Side-chain replacements in a minibinder against a fungal thioesterase domain

The target was a thioesterase domain-containing protein from Pezizomycotina: MSPKMVDEAGEILRILGRDWRELVAGSEGYLTDEKRAGLHRHNIVWGEQDSMGHVNNVMYVRFAESARCNWILNYSQHLDPTHQRQWRELLTSRGIGLILKSITVDFKFPMTWPDRISVYHKLRSRPDEATESLVLDVLIISELRQRPAARCLEESVVYDYRTAKKSTLEPFMLHQLRNTFDLQEAAKKESHAKVQHIEQRVRHLETQTWDRPDAKEDFGSAQVP

The starting design was a 93-residue minibinder: PADILRRMLRDYALFPKVFDNPGPFDDEELIGAAKMIAEQILERYEEAKENGKTPKNKSQAREALDAIIKIAEKFGDDELKELAEEAKEVVDQ

Computed backbone of the complex, before any changes:
Amino acid sequence: MSPKMVDEAGEILRILGRDWRELVAGSEGYLTDEKRAGLHRHNIVWGEQDSMGHVNNVMYVRFAESARCNWILNYSQHLDPTHQRQWRELLTSRGIGLILKSITVDFKFPMTWPDRISVYHKLRSRPDEATESLVLDVLIISELRQRPAARCLEESVVYDYRTAKKSTLEPFMLHQLRNTFDLQEAAKKESHAKVQHIEQRVRHLETQTWDRPDAKEDFGSAQVP
Amino acid sequence: PADILRRMLRDYALFPKVFDNPGPFDDEELIGAAKMIAEQILERYEEAKENGKTPKNKSQAREALDAIIKIAEKFGDDELKELAEEAKEVVDQ
């Protein structure tokens, strides 16, 4: 292995080490910016495990809920502070609020302590003036394993507690959520392009190493993708 | 990103050389890369064990994991250290 090839491999590893959340989650449209994430590197505590030695399945619903609330509060604090009070009211029963109608959890692998999680939400579709519920995809990532541990699908109904009826979102909320959806679509494209570029660099590296007769392909463990 | 690392893991000797000269890495990049490599080694060896196979590159995998343990100790990253030690136990089986 030449010093030049070691340097190229190192650069690829640096990009992966820096950008893995964007590459994993962004490719599916999740926005991984910390001002948008519901949870970032949230610590798993030992007591969240059960007698099976893994994080109890119920805790995944709790993680999704906490992240959902923070995802909404990010609009209050960071994304649209002009309407801070109205965004905060979505999490209350004093006006227009959100009621969780359903959550489905798809468990990918059991997490164990110690670990941390990052949790992202995305809008499944672009909302409009008739929208009476938010359908959100959720990605719960193990920071240790750098991959999804669970996925959720949440439906939260927009509800007017003053009239006790379903309602629609305020125009300023629609504006912000439509912008978020457009950013989600852009993140998919950007992340896919980034992955393709990295794959090209690895392919070039492979042609400089695997074309030799003494290549280490005979380790007995080479698996073709 | 996992597919990229599986292709690069065909030559484990690469990783100790990269980690011996980490000057271009910032701390987040180095820790992130080390976790990816440790996880991929663990996953590969667990798959091999479940299929009744033994990879022939054990000494090189062990060397990479030793470098990762040094990184974990340097940064006080107990989670990474435990992952790398778990992977090392699986490699040694």

The site centred on the target's N-terminal helical region, where hydrophobic L13 and L16 lay near basic R14 and R18. It extended to a helix bearing V202 and E206 and to segments around P114 and R145. All structures and binding effects described here were computed, and none was measured. Each mutant carried two binder replacements and was compared with the parent sequence, the best design up to that point.

The first mutant was K17Y/L42R. Binder K17 lay against target V6, while binder L42 only grazed target R145. The pair was predicted to be strongly deleterious. No reliable binding pose emerged, but a bulky ring beside V6 or a new positive charge near R145 could have been responsible.

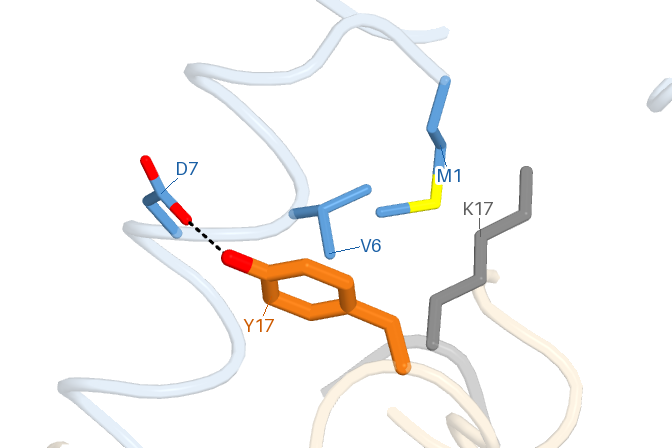
K17Y near target M1, V6 and D7, with the old side chain gray, the new one orange and target residues blue. Here and below, any dashes link polar atoms that lie close in one sampled model; the text counts only contacts that most of the models share.

A33L/E82A altered an alanine resting on target L13 and a glutamate resting on target P114. This too was predicted to be strongly deleterious, and the binder could not be placed with confidence. Leucine may have been too large for the space alanine filled.

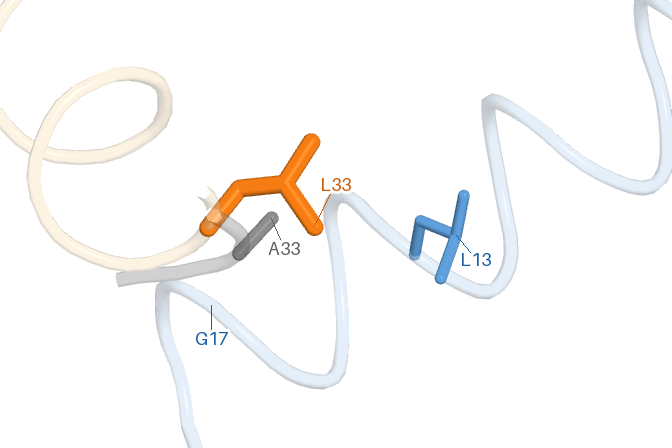
A33L beside target L13 and G17.

In M8Y/E82K, the methionine had been nestled among target A9, I12, L13 and V202, and the glutamate against P114. The predicted effect was neutral. Tyrosine retained only V202, and lysine brushed target W113 and P114. Binder V18 gained contact with target L13, perhaps offsetting the losses.

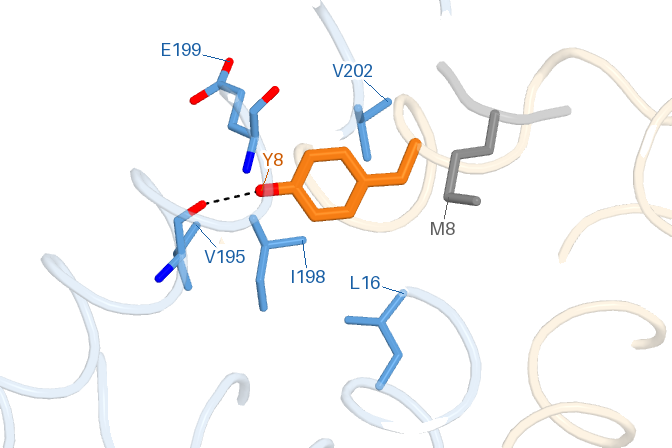
M8Y with target L16, I198, E199 and V202, the old binder laid onto the new pose.

R7Q/E29D changed two charged residues: binder R7 formed a salt bridge with target E206, and binder E29 formed bridges with target R14 and R18. The mutant was predicted to be strongly deleterious and gave no dependable pose. Glutamine lacks the charge and aspartate has a shorter reach, so either side might have suffered.

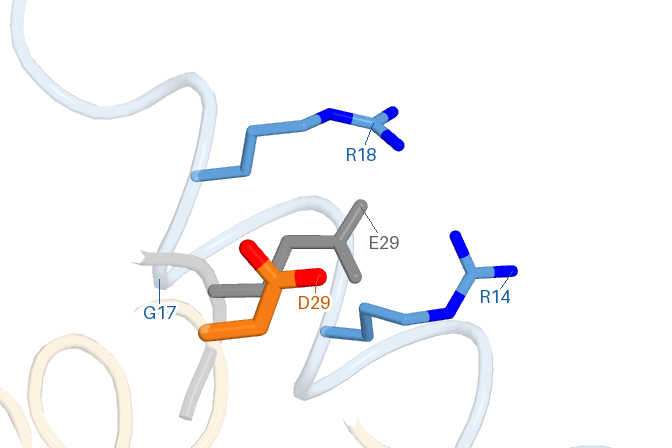
E29D near target R14, G17 and R18.

L5Y/E82K replaced a leucine touching target L16 and the glutamate on P114. The combination was predicted to be deleterious. Tyrosine still met L16 and lysine skimmed P114, but binder M36 lost its packing against target Q146, and binder R10 came near target R203, a like charge. Since E82K had also appeared in a neutral mutant, the tyrosine was the likelier cause.

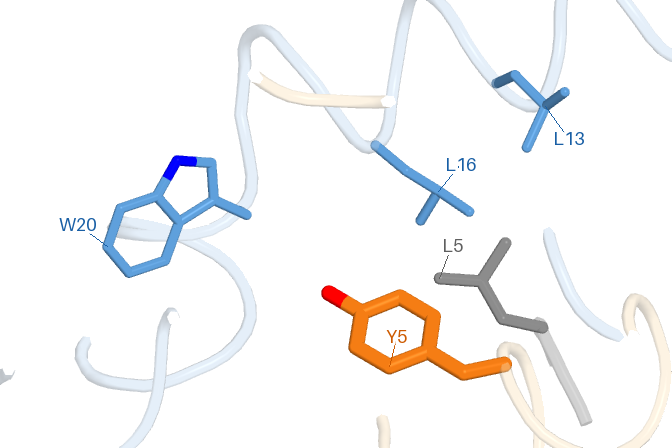
L5Y with target L13, L16 and W20.

F15L/F25I exchanged two rings for aliphatic side chains. Both phenylalanines contacted target L13, and binder F25 also covered target G10 and R14. A strongly deleterious effect was predicted, with no trustworthy pose. The smaller residues may have covered this part of the helix poorly.

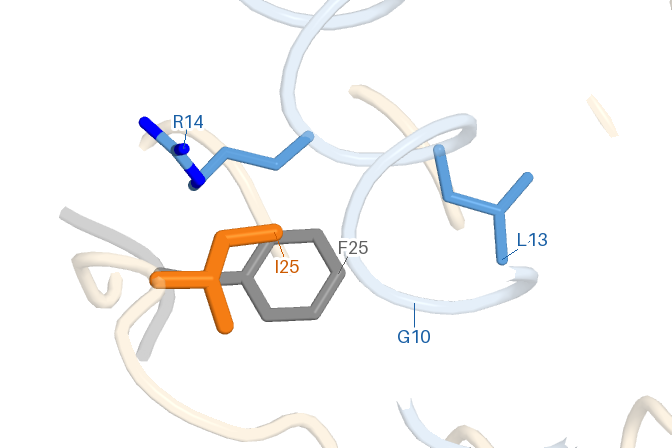
F25I against target G10, L13 and R14.

In R10K/R44L, binder R10 had leaned on target W210 and paired with E217, whereas binder R44 had no consistent partner. The mutant was predicted to be beneficial and became the parent sequence. Lysine only grazed target K216, and leucine made no stable contact at this stage, so the contacts did not explain the gain.

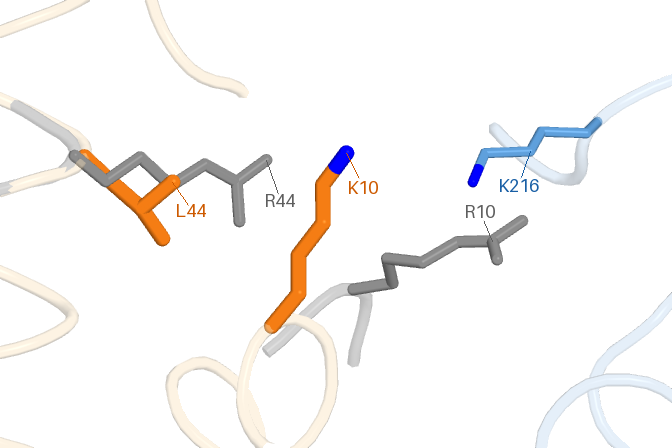
R10K/R44L with target K216, the old binder laid onto the new pose.

F15L/F25W returned to the phenylalanines. In the new parent, binder F15 had no persistent contact and F25 lay on target L13 and R14. The pair was predicted to be deleterious. Leucine brushed L13, tryptophan added target G10, and binder Y12 reached target T209, but binder P24 lost its packing and backbone hydrogen bond to R14. The larger ring may have displaced its own loop, although F15L could also have contributed.

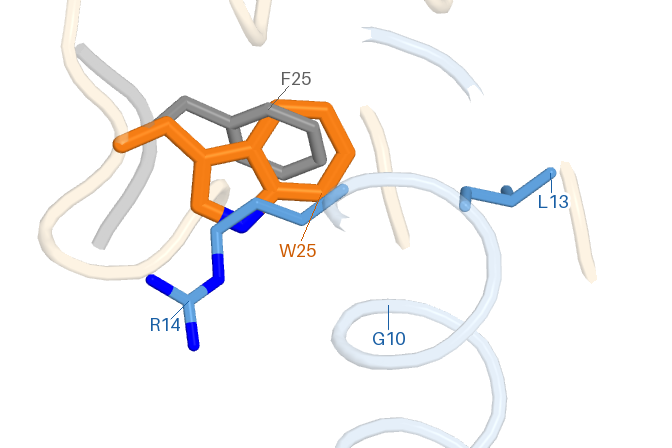
F25W against target G10, L13 and R14.

L9V/E79D shortened two side chains. Binder L9 had no regular target contact, while E79 touched target P114 and D115 and formed a salt bridge with R116. The prediction was strongly deleterious, and the pose was uncertain. Aspartate may have fallen short of R116, or valine, a poorer helix former, may have unsettled the binder.

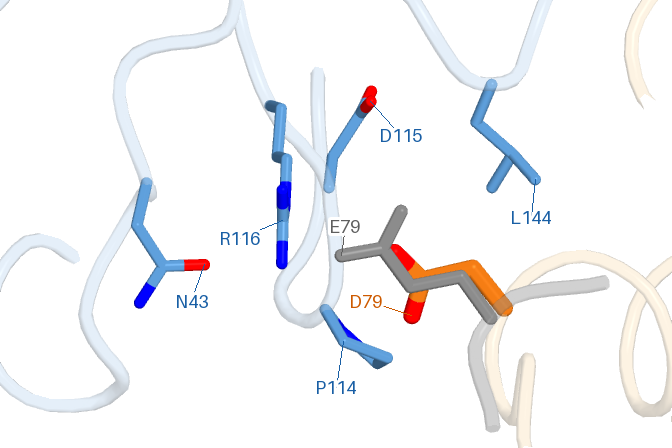
E79D near target P114, D115, R116 and L144.

L5S/R7Y acted on the binder's first helix, where L5 now barely reached target L16 and R7 sat near the like-charged target R203. It was predicted to be deleterious. Serine made no lasting contact, and tyrosine lay against target A222. Any relief of repulsion was apparently outweighed, possibly by the loss of a hydrophobic side chain at position 5.

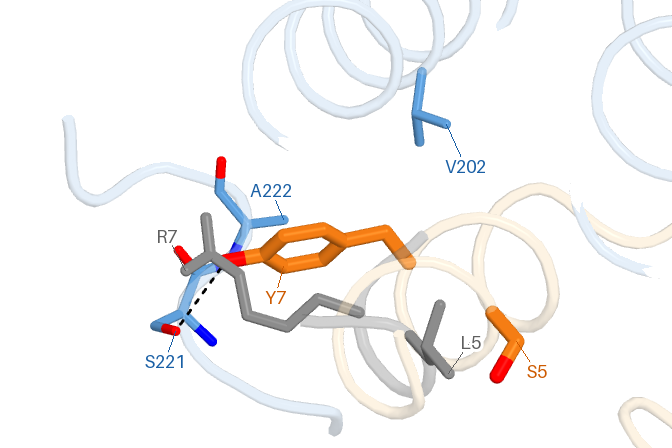
L5S/R7Y with target V202, S221 and A222, the old binder laid onto the new pose.

A2V/G32N changed an alanine with no steady partner and a glycine whose backbone hydrogen-bonded to target Q146. Predicted to be beneficial, this mutant became the parent sequence. Asparagine kept that bond, added one to the backbone of target G17, and packed against G17 and W20. Valine gained no partner, so asparagine was the more plausible source of the gain: a target glycine leaves room for a side chain to approach the backbone. Meanwhile, binder P24 lost its hydrogen bond to target R14, and the salt bridges from binder E29 to target R18 and binder E79 to target R116 disappeared.

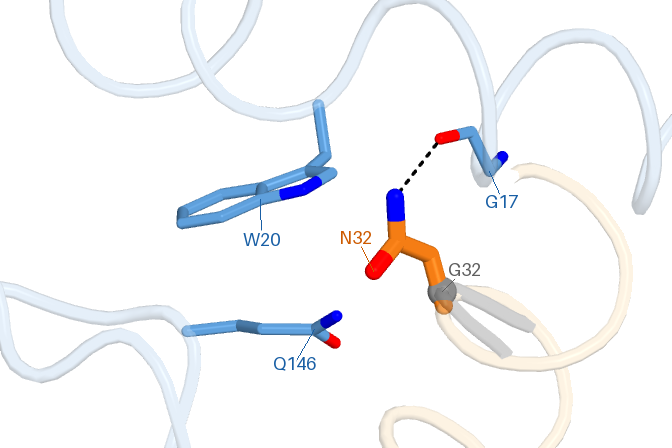
G32N among target G17, W20 and Q146.

In Y12A/K35L, the tyrosine had no consistent target contact, and the lysine rested on target L144 near the positive charge of target R41. The pair was predicted to be beneficial and was carried forward as the parent sequence. Alanine made no steady contact, and leucine lightly touched target E143, L144 and Q146. Binder E79 regained its bridge to target R116, while binder E86 lost one to target R145. Removing repulsion from R41 may have helped, though the two replacements were never separated.

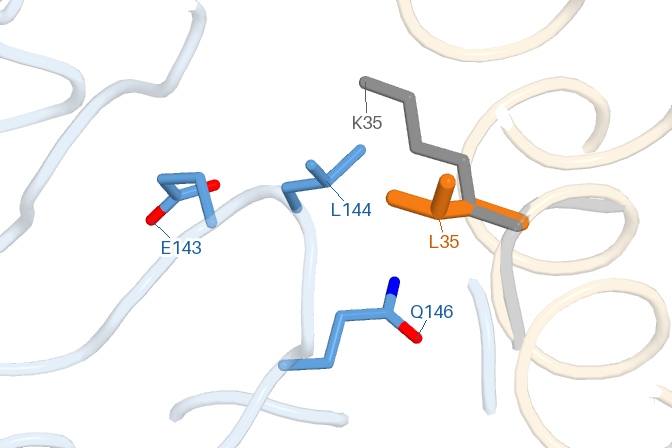
K35L beside target E143, L144 and Q146.

N57Q/E82Q involved two marginal contacts, binder N57 with target E217 and binder E82 with target P114. The result was predicted to be deleterious. Q57 settled on target F219, Q82 still grazed P114, and binder P1 lost target V24. These small changes offered no clear explanation.

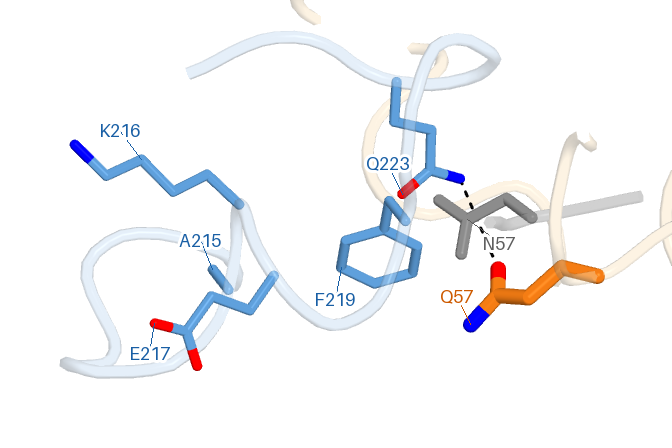
N57Q near target K216, E217 and F219.

F15N/N57Q combined the same replacement of N57, which skimmed target E217, with that of binder F15, then packed on target L13. This mutant was predicted to be strongly deleterious. The binder shifted, leaving N15 just touching target V6 and Q57 just touching F219. Binder I4, R7 and L14 lost contact with target E199, E206 and M1, respectively. As the other N57Q mutant had suffered less, putting a small polar residue in place of the ring on L13 probably added to the damage.

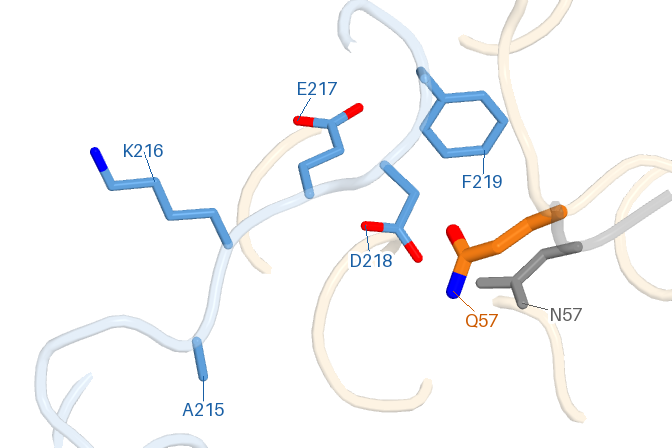
N57Q with target E217, D218 and F219.

R6K/E39R altered an arginine without a stable partner and a glutamate bridging target R145 and R147. Despite the charge reversal, it was predicted to be neutral, and the parent was kept. Lysine made no steady contact. Binder R39 lay near both target arginines but still packed on R145 and hydrogen-bonded to the backbone of target L144, which may have compensated. Binder E79 traded its bridge to target R116 for contact with L144.

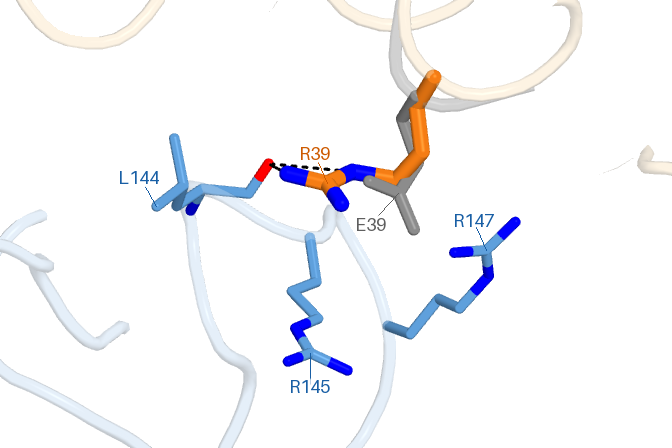
E39R near target L144, R145 and R147.

K17L/E29L substituted leucine for the lysine on target V6 and for the glutamate that touched target R14 and R18 and paired with R14. The mutant was predicted to be strongly deleterious, and no convincing pose was found. Leucine could not supply the salt bridge, though the loss of binder K17 may have mattered as well.

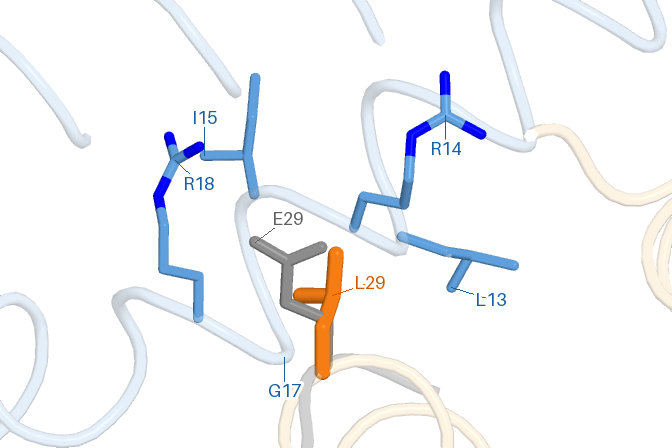
E29L near target L13, R14 and R18.

The best design overall was therefore the parent carrying A2V/R10K/Y12A/G32N/K35L/R44L. Together these replacements were predicted to be strongly beneficial relative to the start, with a confidently modelled interface in which binder L44 now rested on target F219.

Its sequence was: PVDILRRMLKDAALFPKVFDNPGPFDDEELINAALMIAEQILELYEEAKENGKTPKNKSQAREALDAIIKIAEKFGDDELKELAEEAKEVVDQ

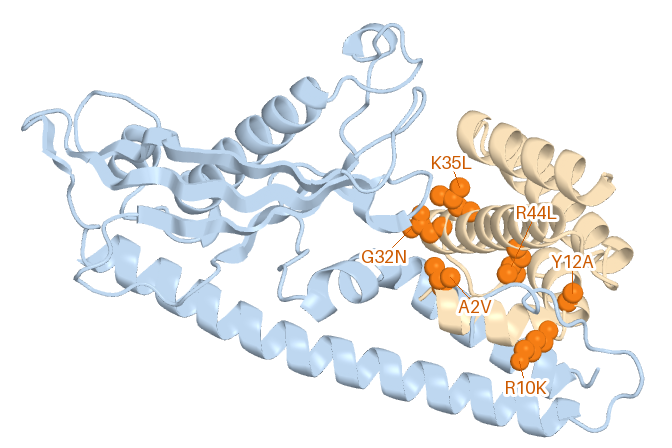
The final complex, with the target pale blue, the binder pale orange and side chains that differ from the start as orange spheres.

For this target, the predictions favored a hydrophobic cover over L13, supplied by binder M8, F15, V18, F25, A33 and I37. Binder L5 and M36 covered target L16, and binder I4 met target I198 and V202. The preferred design kept phenylalanine at binder positions 15 and 25, alanine at 33 and leucine at 5. It added asparagine at 32 to reach the backbone of target G17, and an uncharged leucine at 35 near target R41.

Around this core, the predictions favored glutamate at binder positions 29 and 79, facing target R14 and R116, with arginine at 7 and lysine at 17. Positions 8 and 39 appeared more tolerant. The changes to avoid were shortening those glutamates, removing the charge at 29, replacing the two phenylalanines and adding bulk at 33. Because every replacement came with a partner, each of these preferences remained an inference.